# A nanobody against a RelE/ParE family toxin

Our target was a type II toxin-antitoxin system RelE/ParE family toxin from the Terrabacteria group.

Target sequence: MRYRIRFTAEAQREGNRLPGHVRQRILRLVEGQAADPYPTEAVELRDCPGFHRIRVDRRRLVYFVDEDAGIVWIIRTGLKHGPEFYQDLPSPG

Starting nanobody, numbered sequentially along the chain: QVQLVESGGGLVQAGGSLRLSCAASGFTFKIIANWWYRQAPGKEREWVAAIVSSGGSTWYADSVKGRFTISRDNAKNTVYLQMNSLKPEDTAVYYCNVLTSRGGRGVDFYWGQGTQVTVSA

Modelled complex:
Amino acid sequence: MRYRIRFTAEAQREGNRLPGHVRQRILRLVEGQAADPYPTEAVELRDCPGFHRIRVDRRRLVYFVDEDAGIVWIIRTGLKHGPEFYQDLPSPG
Amino acid sequence: QVQLVESGGGLVQAGGSLRLSCAASGFTFKIIANWWYRQAPGKEREWVAAIVSSGGSTWYADSVKGRFTISRDNAKNTVYLQMNSLKPEDTAVYYCNVLTSRGGRGVDFYWGQGTQVTVSA
Repeated sequence: MRYRIRFTAEAQREGNRLPGHVRQRILRLVEGQAADPYPTEAVELRDCPGFHRIRVDRRRLVYFVDEDAGIVWIIRTGLKHGPEFYQDLPSPG
Repeated sequence: QVQLVESGGGLVQAGGSLRLSCAASGFTFKIIANWWYRQAPGKEREWVAAIVSSGGSTWYADSVKGRFTISRDNAKNTVYLQMNSLKPEDTAVYYCNVLTSRGGRGVDFYWGQGTQVTVSA
């Protein structure tokens, strides 16, 4: 099975501000998700089932898989300084 | 604008049941995931239950497993939380959250305004 990859507007903006080497690592991870959206380094968010994150240095790749449409939605690619990073996701604030 | 409306809350005695509903008027987009959260006075909001995708996977917090059931009626574009064997510690404002899809053109989150559930001893 091959998934389509889509970035939200916020994820795209965050990605445009990433250092080049971080952006390339994220692009390689995301490219792999077309074949397997659940690599072993992915962790499901405890308070938001269905959402997953992958750590890339101090940044988080947060995504949701729409299985019916065959789309991996890249939600965030930004720097995590604290729990407020997840405030726009469906999780306790 | 599309809005979610929770309903079905109220006052019930311990051991009783309630069914919460979360419906959107004017929704033209498909609901692809739903979460229920609750917040009691003086406490942080906590996740309660989730249903993701076309009715496949469901998850429950340990505190409600076996008592609460989350479900979705795709024909009505409505999601439900059936709460059985209610306890006073279930007293809280319950919030519905949904993720919708515009068929690959975007995803959007919607939060309801909350519905009060009060369980008396």

Every structure and binding outcome here was computed; none was measured.

## The binder residues facing target P49, F51 and P90

We began with A50I+R105V+F109M, which gave a large predicted loss against the starting nanobody, our template. In that template, A50 in CDR2 rested on target P49. In CDR3, F109 lay against target F51 and P90, while R105 only grazed target W73. The mutant could not be placed reliably, so crowding at 50 and loss of the ring at 109 were only possible explanations.

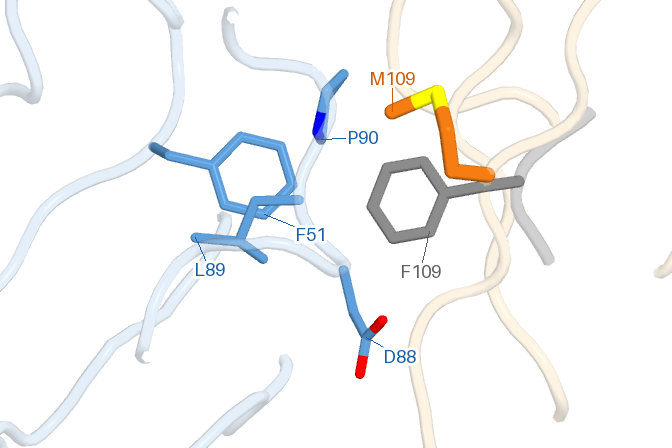
F109M near target F51 and P90, with the mutant laid onto the template's pose; in close-ups, old side chains are gray, new ones orange and target residues blue. Only one of the repeated predictions is pictured each time, with dashes for its possible hydrogen bonds; the discussion ignores those that don't recur across predictions.

N97T+F109M was also predicted to bind more weakly. Both original CDR3 residues had touched target P90, and the mutant had no dependable binding mode. Methionine is hydrophobic, but it lacks the flat face that phenylalanine can offer a proline ring.

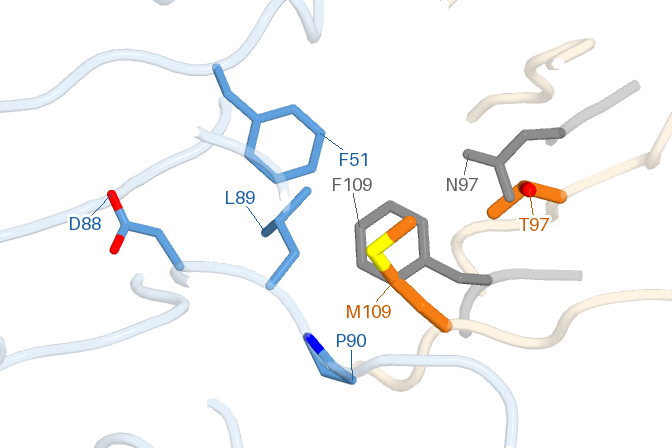
F109M and N97T, with target F51, D88, L89 and P90.

With A50F+L99E, the modelled interface deteriorated sharply, and its geometry became uncertain. A bulky ring had replaced the methyl group against target P49, and a carboxylate had replaced the CDR3 leucine against target F64. Burying a charge is costly, though either mutation could have been responsible.

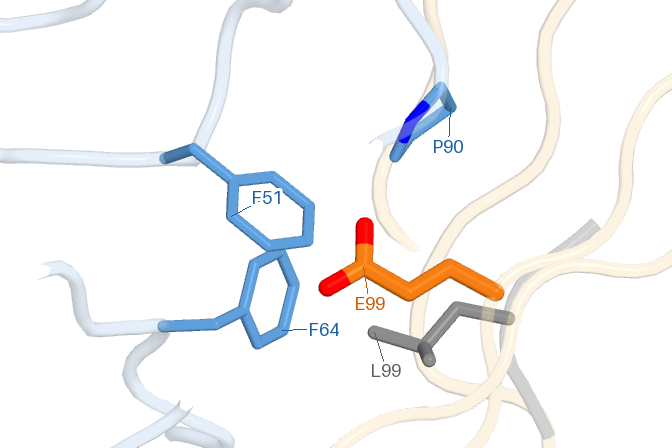
L99E near target F51, F64 and P90, with the mutant laid onto the template's pose.

R105Y+F109T was strongly disfavored by the calculation, which found no convincing pose. R105 had contributed little contact, whereas F109 had covered target F51 and P90. I suspected that a short, polar threonine could not fill that space.

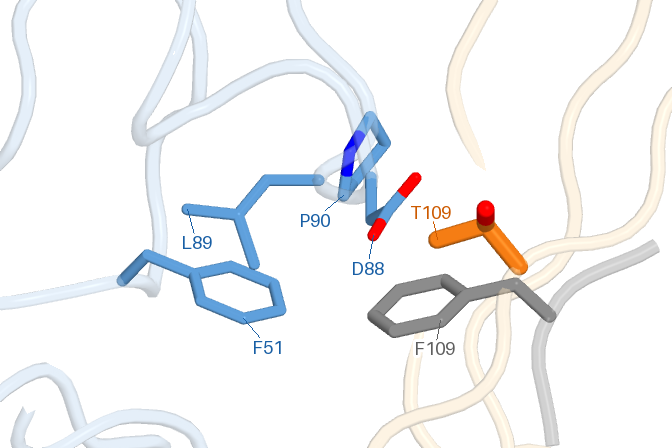
F109T near target F51, L89 and P90, with the mutant laid onto the template's pose.

## The surface around target F64

A33L+S53L+N97G was predicted to diminish binding. A33 in CDR1 had sat against target F64, S53 in CDR2 had brushed target E67 and D68, and N97 had met target P90. Leucine at 53 might have suited its acidic neighbours poorly, but without a trustworthy pose that remained a guess.

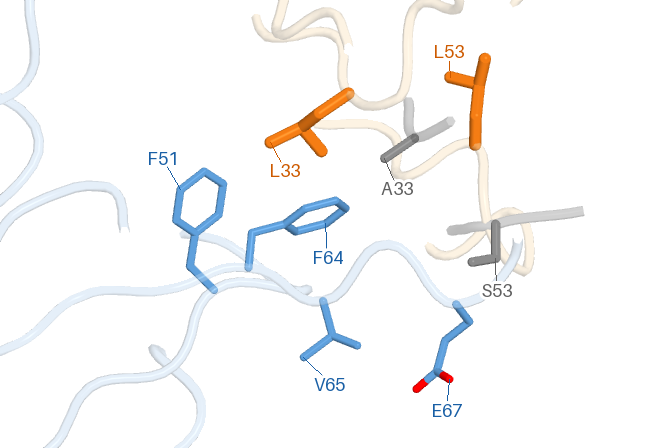
A33L and S53L, with target F51, F64, V65 and E67.

I32T+L99Y+G104R+F109D produced a large predicted loss. I32 in CDR1 had contacted target F64 and D66, L99 target F64, and F109 target F51 and P90; all three became more polar. G104, which had skimmed target R6, I71 and W73, gained a positive charge that R6 might repel. No reliable complex emerged to separate these effects, and the starting nanobody remained the template.

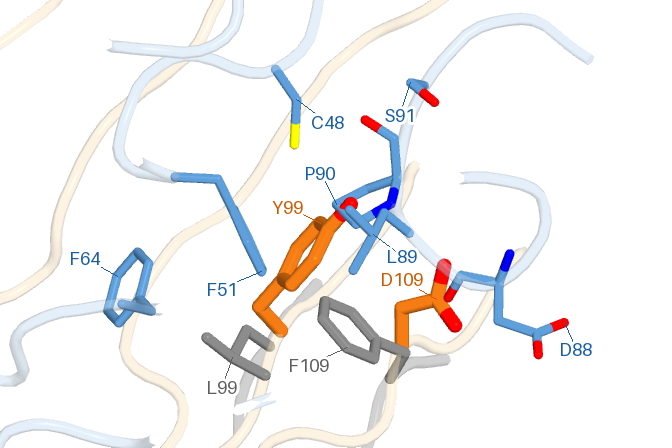
L99Y and F109D near target F51, F64 and P90, with the mutant laid onto the template's pose.

For I32L+L99F+G106S, the modelled interface improved, and this mutant became the template. Where L99 had reached only target F64, F99 touched F51, F64 and I75. L32 kept the contacts with target F64 and D66, S106 stayed at the fringe of target W73, and framework W47 lost its contact with target D47. A ring spanning more hydrophobic surface was the most plausible source of the gain, although it was not tested alone.

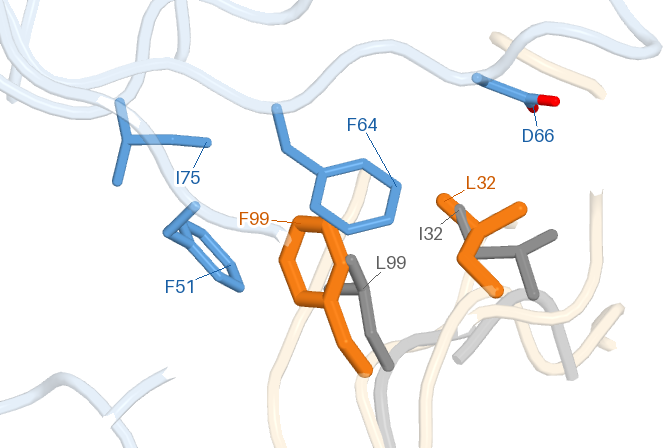
L99F and I32L, with target F51, F64, D66 and I75.

## Binder positions 101 and 109 and their partners

W35M+S101H+V107M+F109Y was predicted to bind far more weakly than the new template. W35 in CDR1 had nestled against target C48, F51 and P90 and hydrogen-bonded to the backbone of P49, a bond methionine's side chain cannot donate. In CDR3, S101 had grazed target D66, V107 had touched W73, and F109 had met F51, L89 and P90. The new pose was unresolved, leaving several suspects.

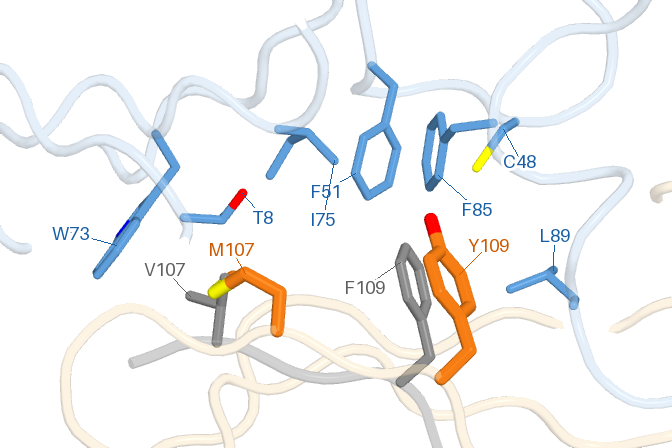
F109Y and V107M, with target residues including F51, W73, I75 and L89.

The calculation also strongly disfavored K30Q+S101A+F109Y, again without settling on a pose. Glutamine removed the charge behind the salt bridges from K30, in CDR1, to target D66 and D68. Tyrosine kept the ring at 109 but added a hydroxyl, perhaps unwelcome among nonpolar neighbours.

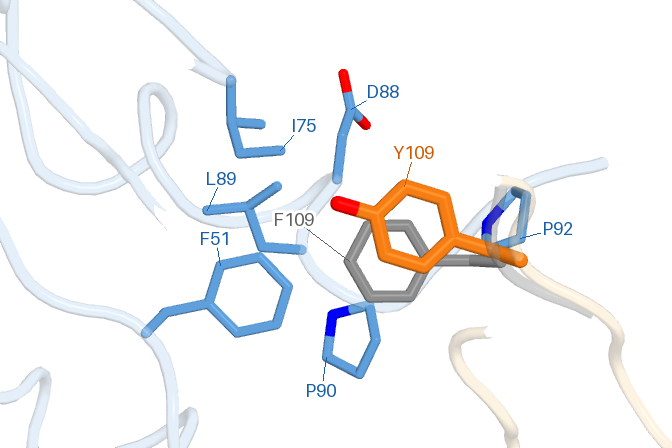
F109Y, with target residues including F51, I75, L89 and P90.

S101D+F109L brought another large predicted loss, with no credible docking. Aspartate may have been repelled by target D66, and leucine may have covered target F51, L89 and P90 less well than a ring. The mutant with L32, F99 and S106 remained the template.

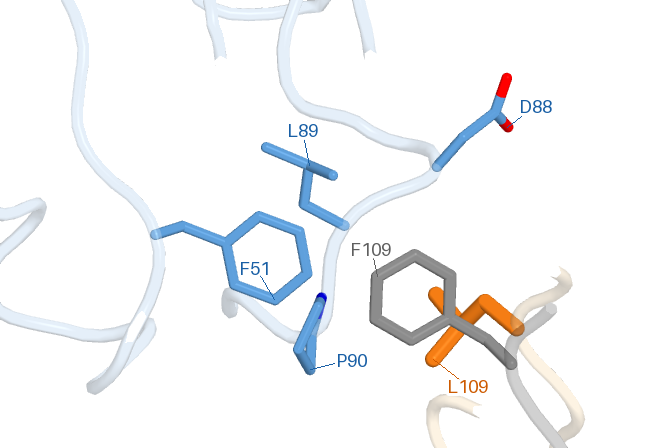
F109L, with target F51, D88, L89 and P90.

## Target E44, R6 and the surface between them

A33I+S57R+G103N+R105E was predicted to boost binding and was carried forward as the template. S57 in CDR2 had lacked a stable partner, but R57 formed a salt bridge with target E44. R105 had only skimmed target R6 and W73, whereas E105 made a backbone hydrogen bond with R6. I33 kept the contact with target F64, and position 103 in CDR3 stayed clear of the target.

Elsewhere, binder W47 regained target D47 and hydrogen-bonded to the backbone of R46, and binder W59 reached target G50. Binder W35, Y37 and N97 all lost contact with target P90. Better charge matching at 57 and 105 was a reasonable explanation, but no single mutation could take the credit.

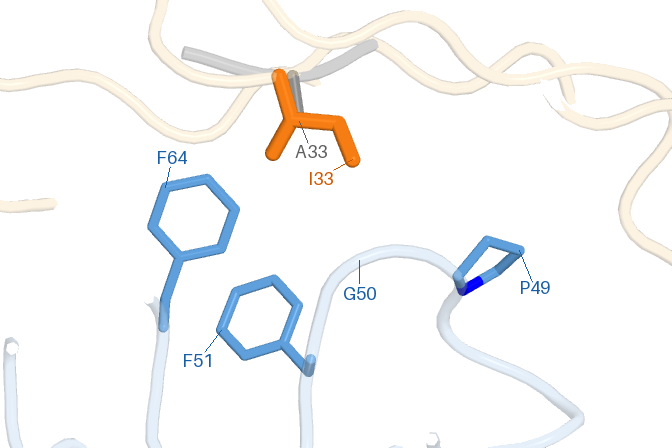
A33I, with target P49, G50, F51 and F64.

F99Y+S106F made the modelled interface deteriorate markedly. Y99 kept target F51 and F64 but lost I75, while F106 hardly engaged target W73, just like the serine before it. Binder Y37 regained target P90, but the bond from E105 to target R6 disappeared. The added hydroxyl may have kept the ring from settling into the hydrophobic patch.

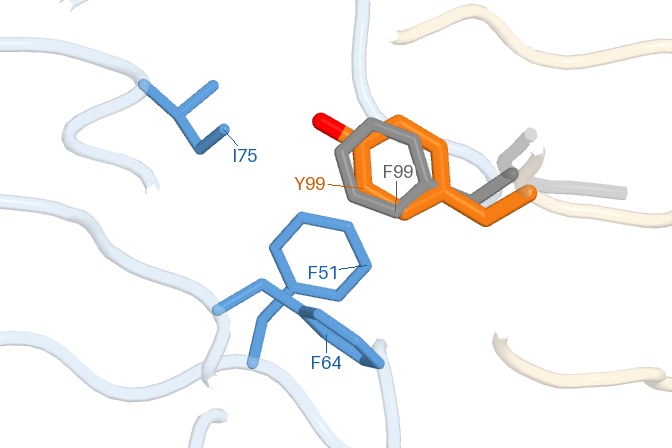
F99Y, with target F51, F64 and I75.

L32M+F99N+S106E was predicted to bind much more weakly. M32 preserved the contacts with target F64 and D66, and E106 remained marginal, but N99 retained only F64, giving up F51 and I75. Binder I33 shifted from target F64 to G50, V107 picked up F64, and E105 lost its bond to R6. A small amide seemed a poor substitute for the ring at 99.

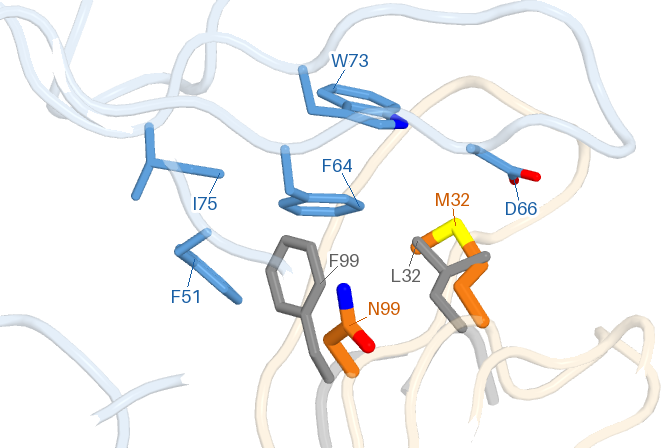
L32M and F99N, with target F51, F64, D66, W73 and I75.

W35S+A50S+E105D+F109N gave a predicted loss. S35 lost the tryptophan's contacts with target C48, P49 and F51, including the hydrogen bond, and S50 only brushed P49. N109 traded packing against target F51 and L89 for a hydrogen bond to the backbone of D88. D105 kept the bond to target R6, while binder W47 lost its bond to R46. One new polar contact apparently could not repay the lost packing.

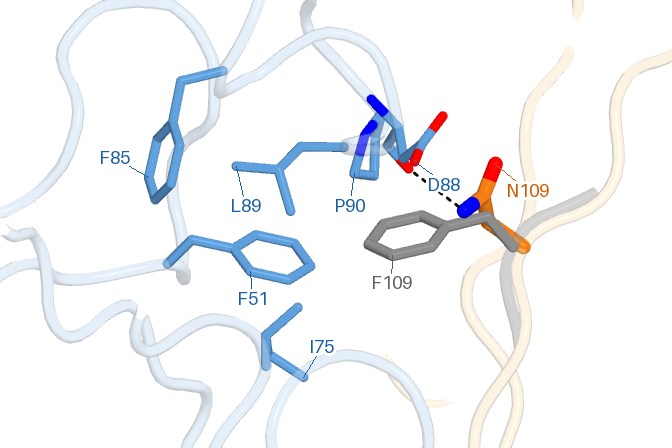
F109N, with target residues including F51, D88, L89 and P90.

## Target W73, D66 and their neighbours

L32G+E105G+S106N+V107L was heavily disfavored by the calculation, and the nanobody shifted on the target. G32 lost target D66 and scarcely reached F64, G105 let go of R6, N106 grazed A9 instead of W73, and L107 still met W73. Binder I33 gained target G50 and F51, but the K30 and R57 salt bridges broke, as did a backbone bond from G104 to target R6. The two glycines may have removed support and loosened the loops.

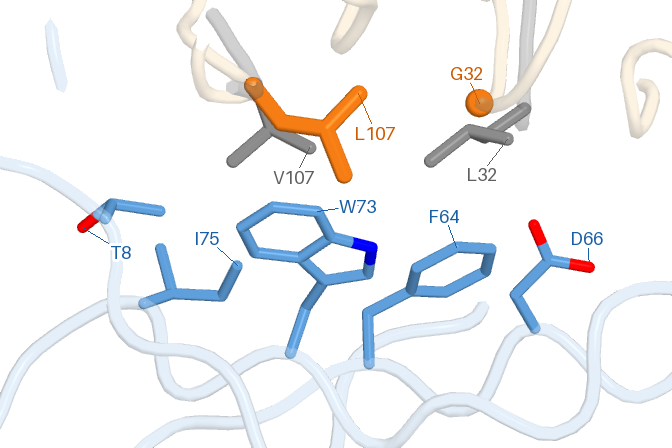
V107L and L32G, with target T8, F64, D66, W73 and I75.

K30N+V107S was predicted to diminish binding. N30 had no lasting contact where lysine had paired with target D66, while S107 still touched target W73. Binder V52, F99 and F109 picked up target F64, W73 and I75, respectively, but E105 lost R6 and F109 lost L89. The missing salt bridge was a likely cost, and serine also offered W73 less nonpolar surface.

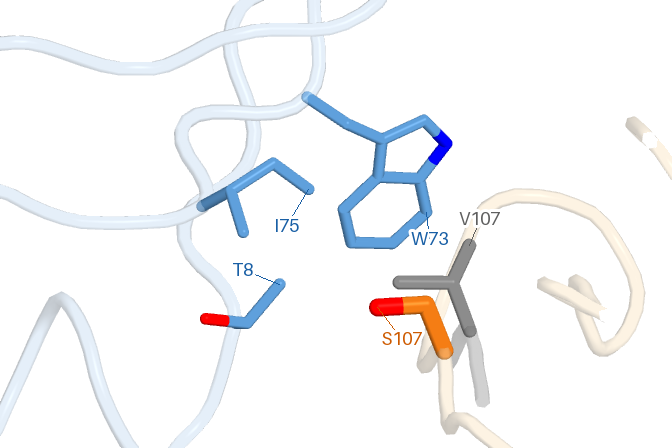
V107S, with target T8, W73 and I75.

For L32Y+S54E, the predicted loss was large. Y32 kept target F64 and D66 and added a hydrogen bond to D66. However, S54 in CDR2, which had lightly touched target E67 and D68, became a glutamate pressed against the like charge of D68. Binder I33 gained target G50 and F51, and R45 gained P92, while Y37 lost its bond to the backbone of D47. Repulsion was the clearest suspect, and the template stayed unchanged.

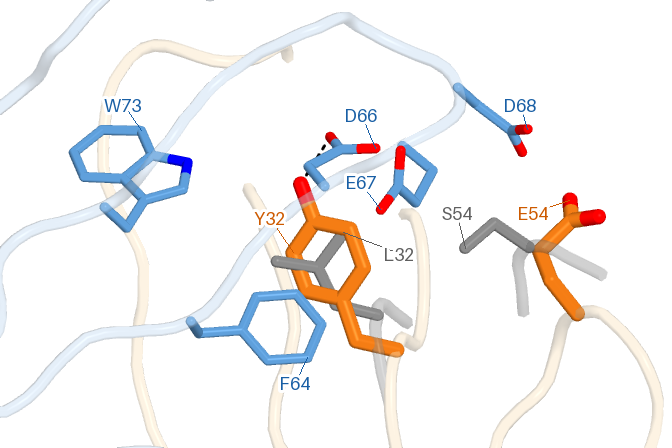
L32Y and S54E, with target F64, D66, E67, D68 and W73.

V52L+N97L was predicted to bind more tightly and became the template. V52 in CDR2 had no consistent contact in the preceding template, but the longer leucine reached target F64. N97 had only grazed target L89, and L97 had no stable target partner. The added packing offered the simplest explanation, though an indirect effect of L97 could not be excluded.

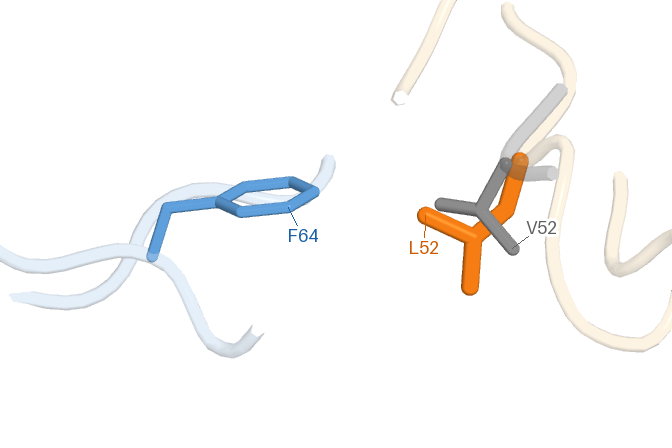
V52L, with target F64.

## The whole interface

That mutant was the best overall, with a confidently modelled interface and a large predicted gain over the start. It carried I32L+A33I+V52L+S57R+N97L+L99F+G103N+R105E+G106S.

Final sequence: QVQLVESGGGLVQAGGSLRLSCAASGFTFKILINWWYRQAPGKEREWVAAILSSGGRTWYADSVKGRFTISRDNAKNTVYLQMNSLKPEDTAVYYCLVFTSRNGESVDFYWGQGTQVTVSA

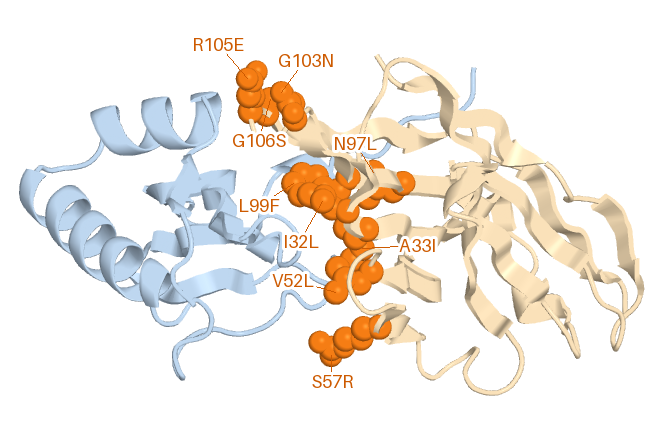
The final complex, with the target pale blue, the binder pale orange and side chains that differ from the start as orange spheres.

So what did this target want? Because mutations always came in groups, each preference was an inference. The predictions favored hydrophobic coverage of target F51, F64 and I75, with phenylalanine at binder position 99 and aliphatic side chains at 32, 33 and 52. They also favored keeping W35 against target C48, P49 and F51, a small alanine at 50, and F109, which ended against target F51 and F85. Every mutant that replaced one of those three fared worse. Binder V107 covered target W73, while W47 and W59 flanked target P49.

Around that core, the predictions favored complementary charges: binder K30 opposite target D66, R57 opposite target E44, and a small, neutral S54 beside target D68. They also favored a CDR3 backbone within hydrogen-bonding reach of target R6, through G104 in the final model. The changes to avoid, by these calculations, were polar groups at 99 or 109, even a tyrosine hydroxyl, glycine or threonine at 32, loss of the charge at 30, and acidic side chains facing target D66 or D68.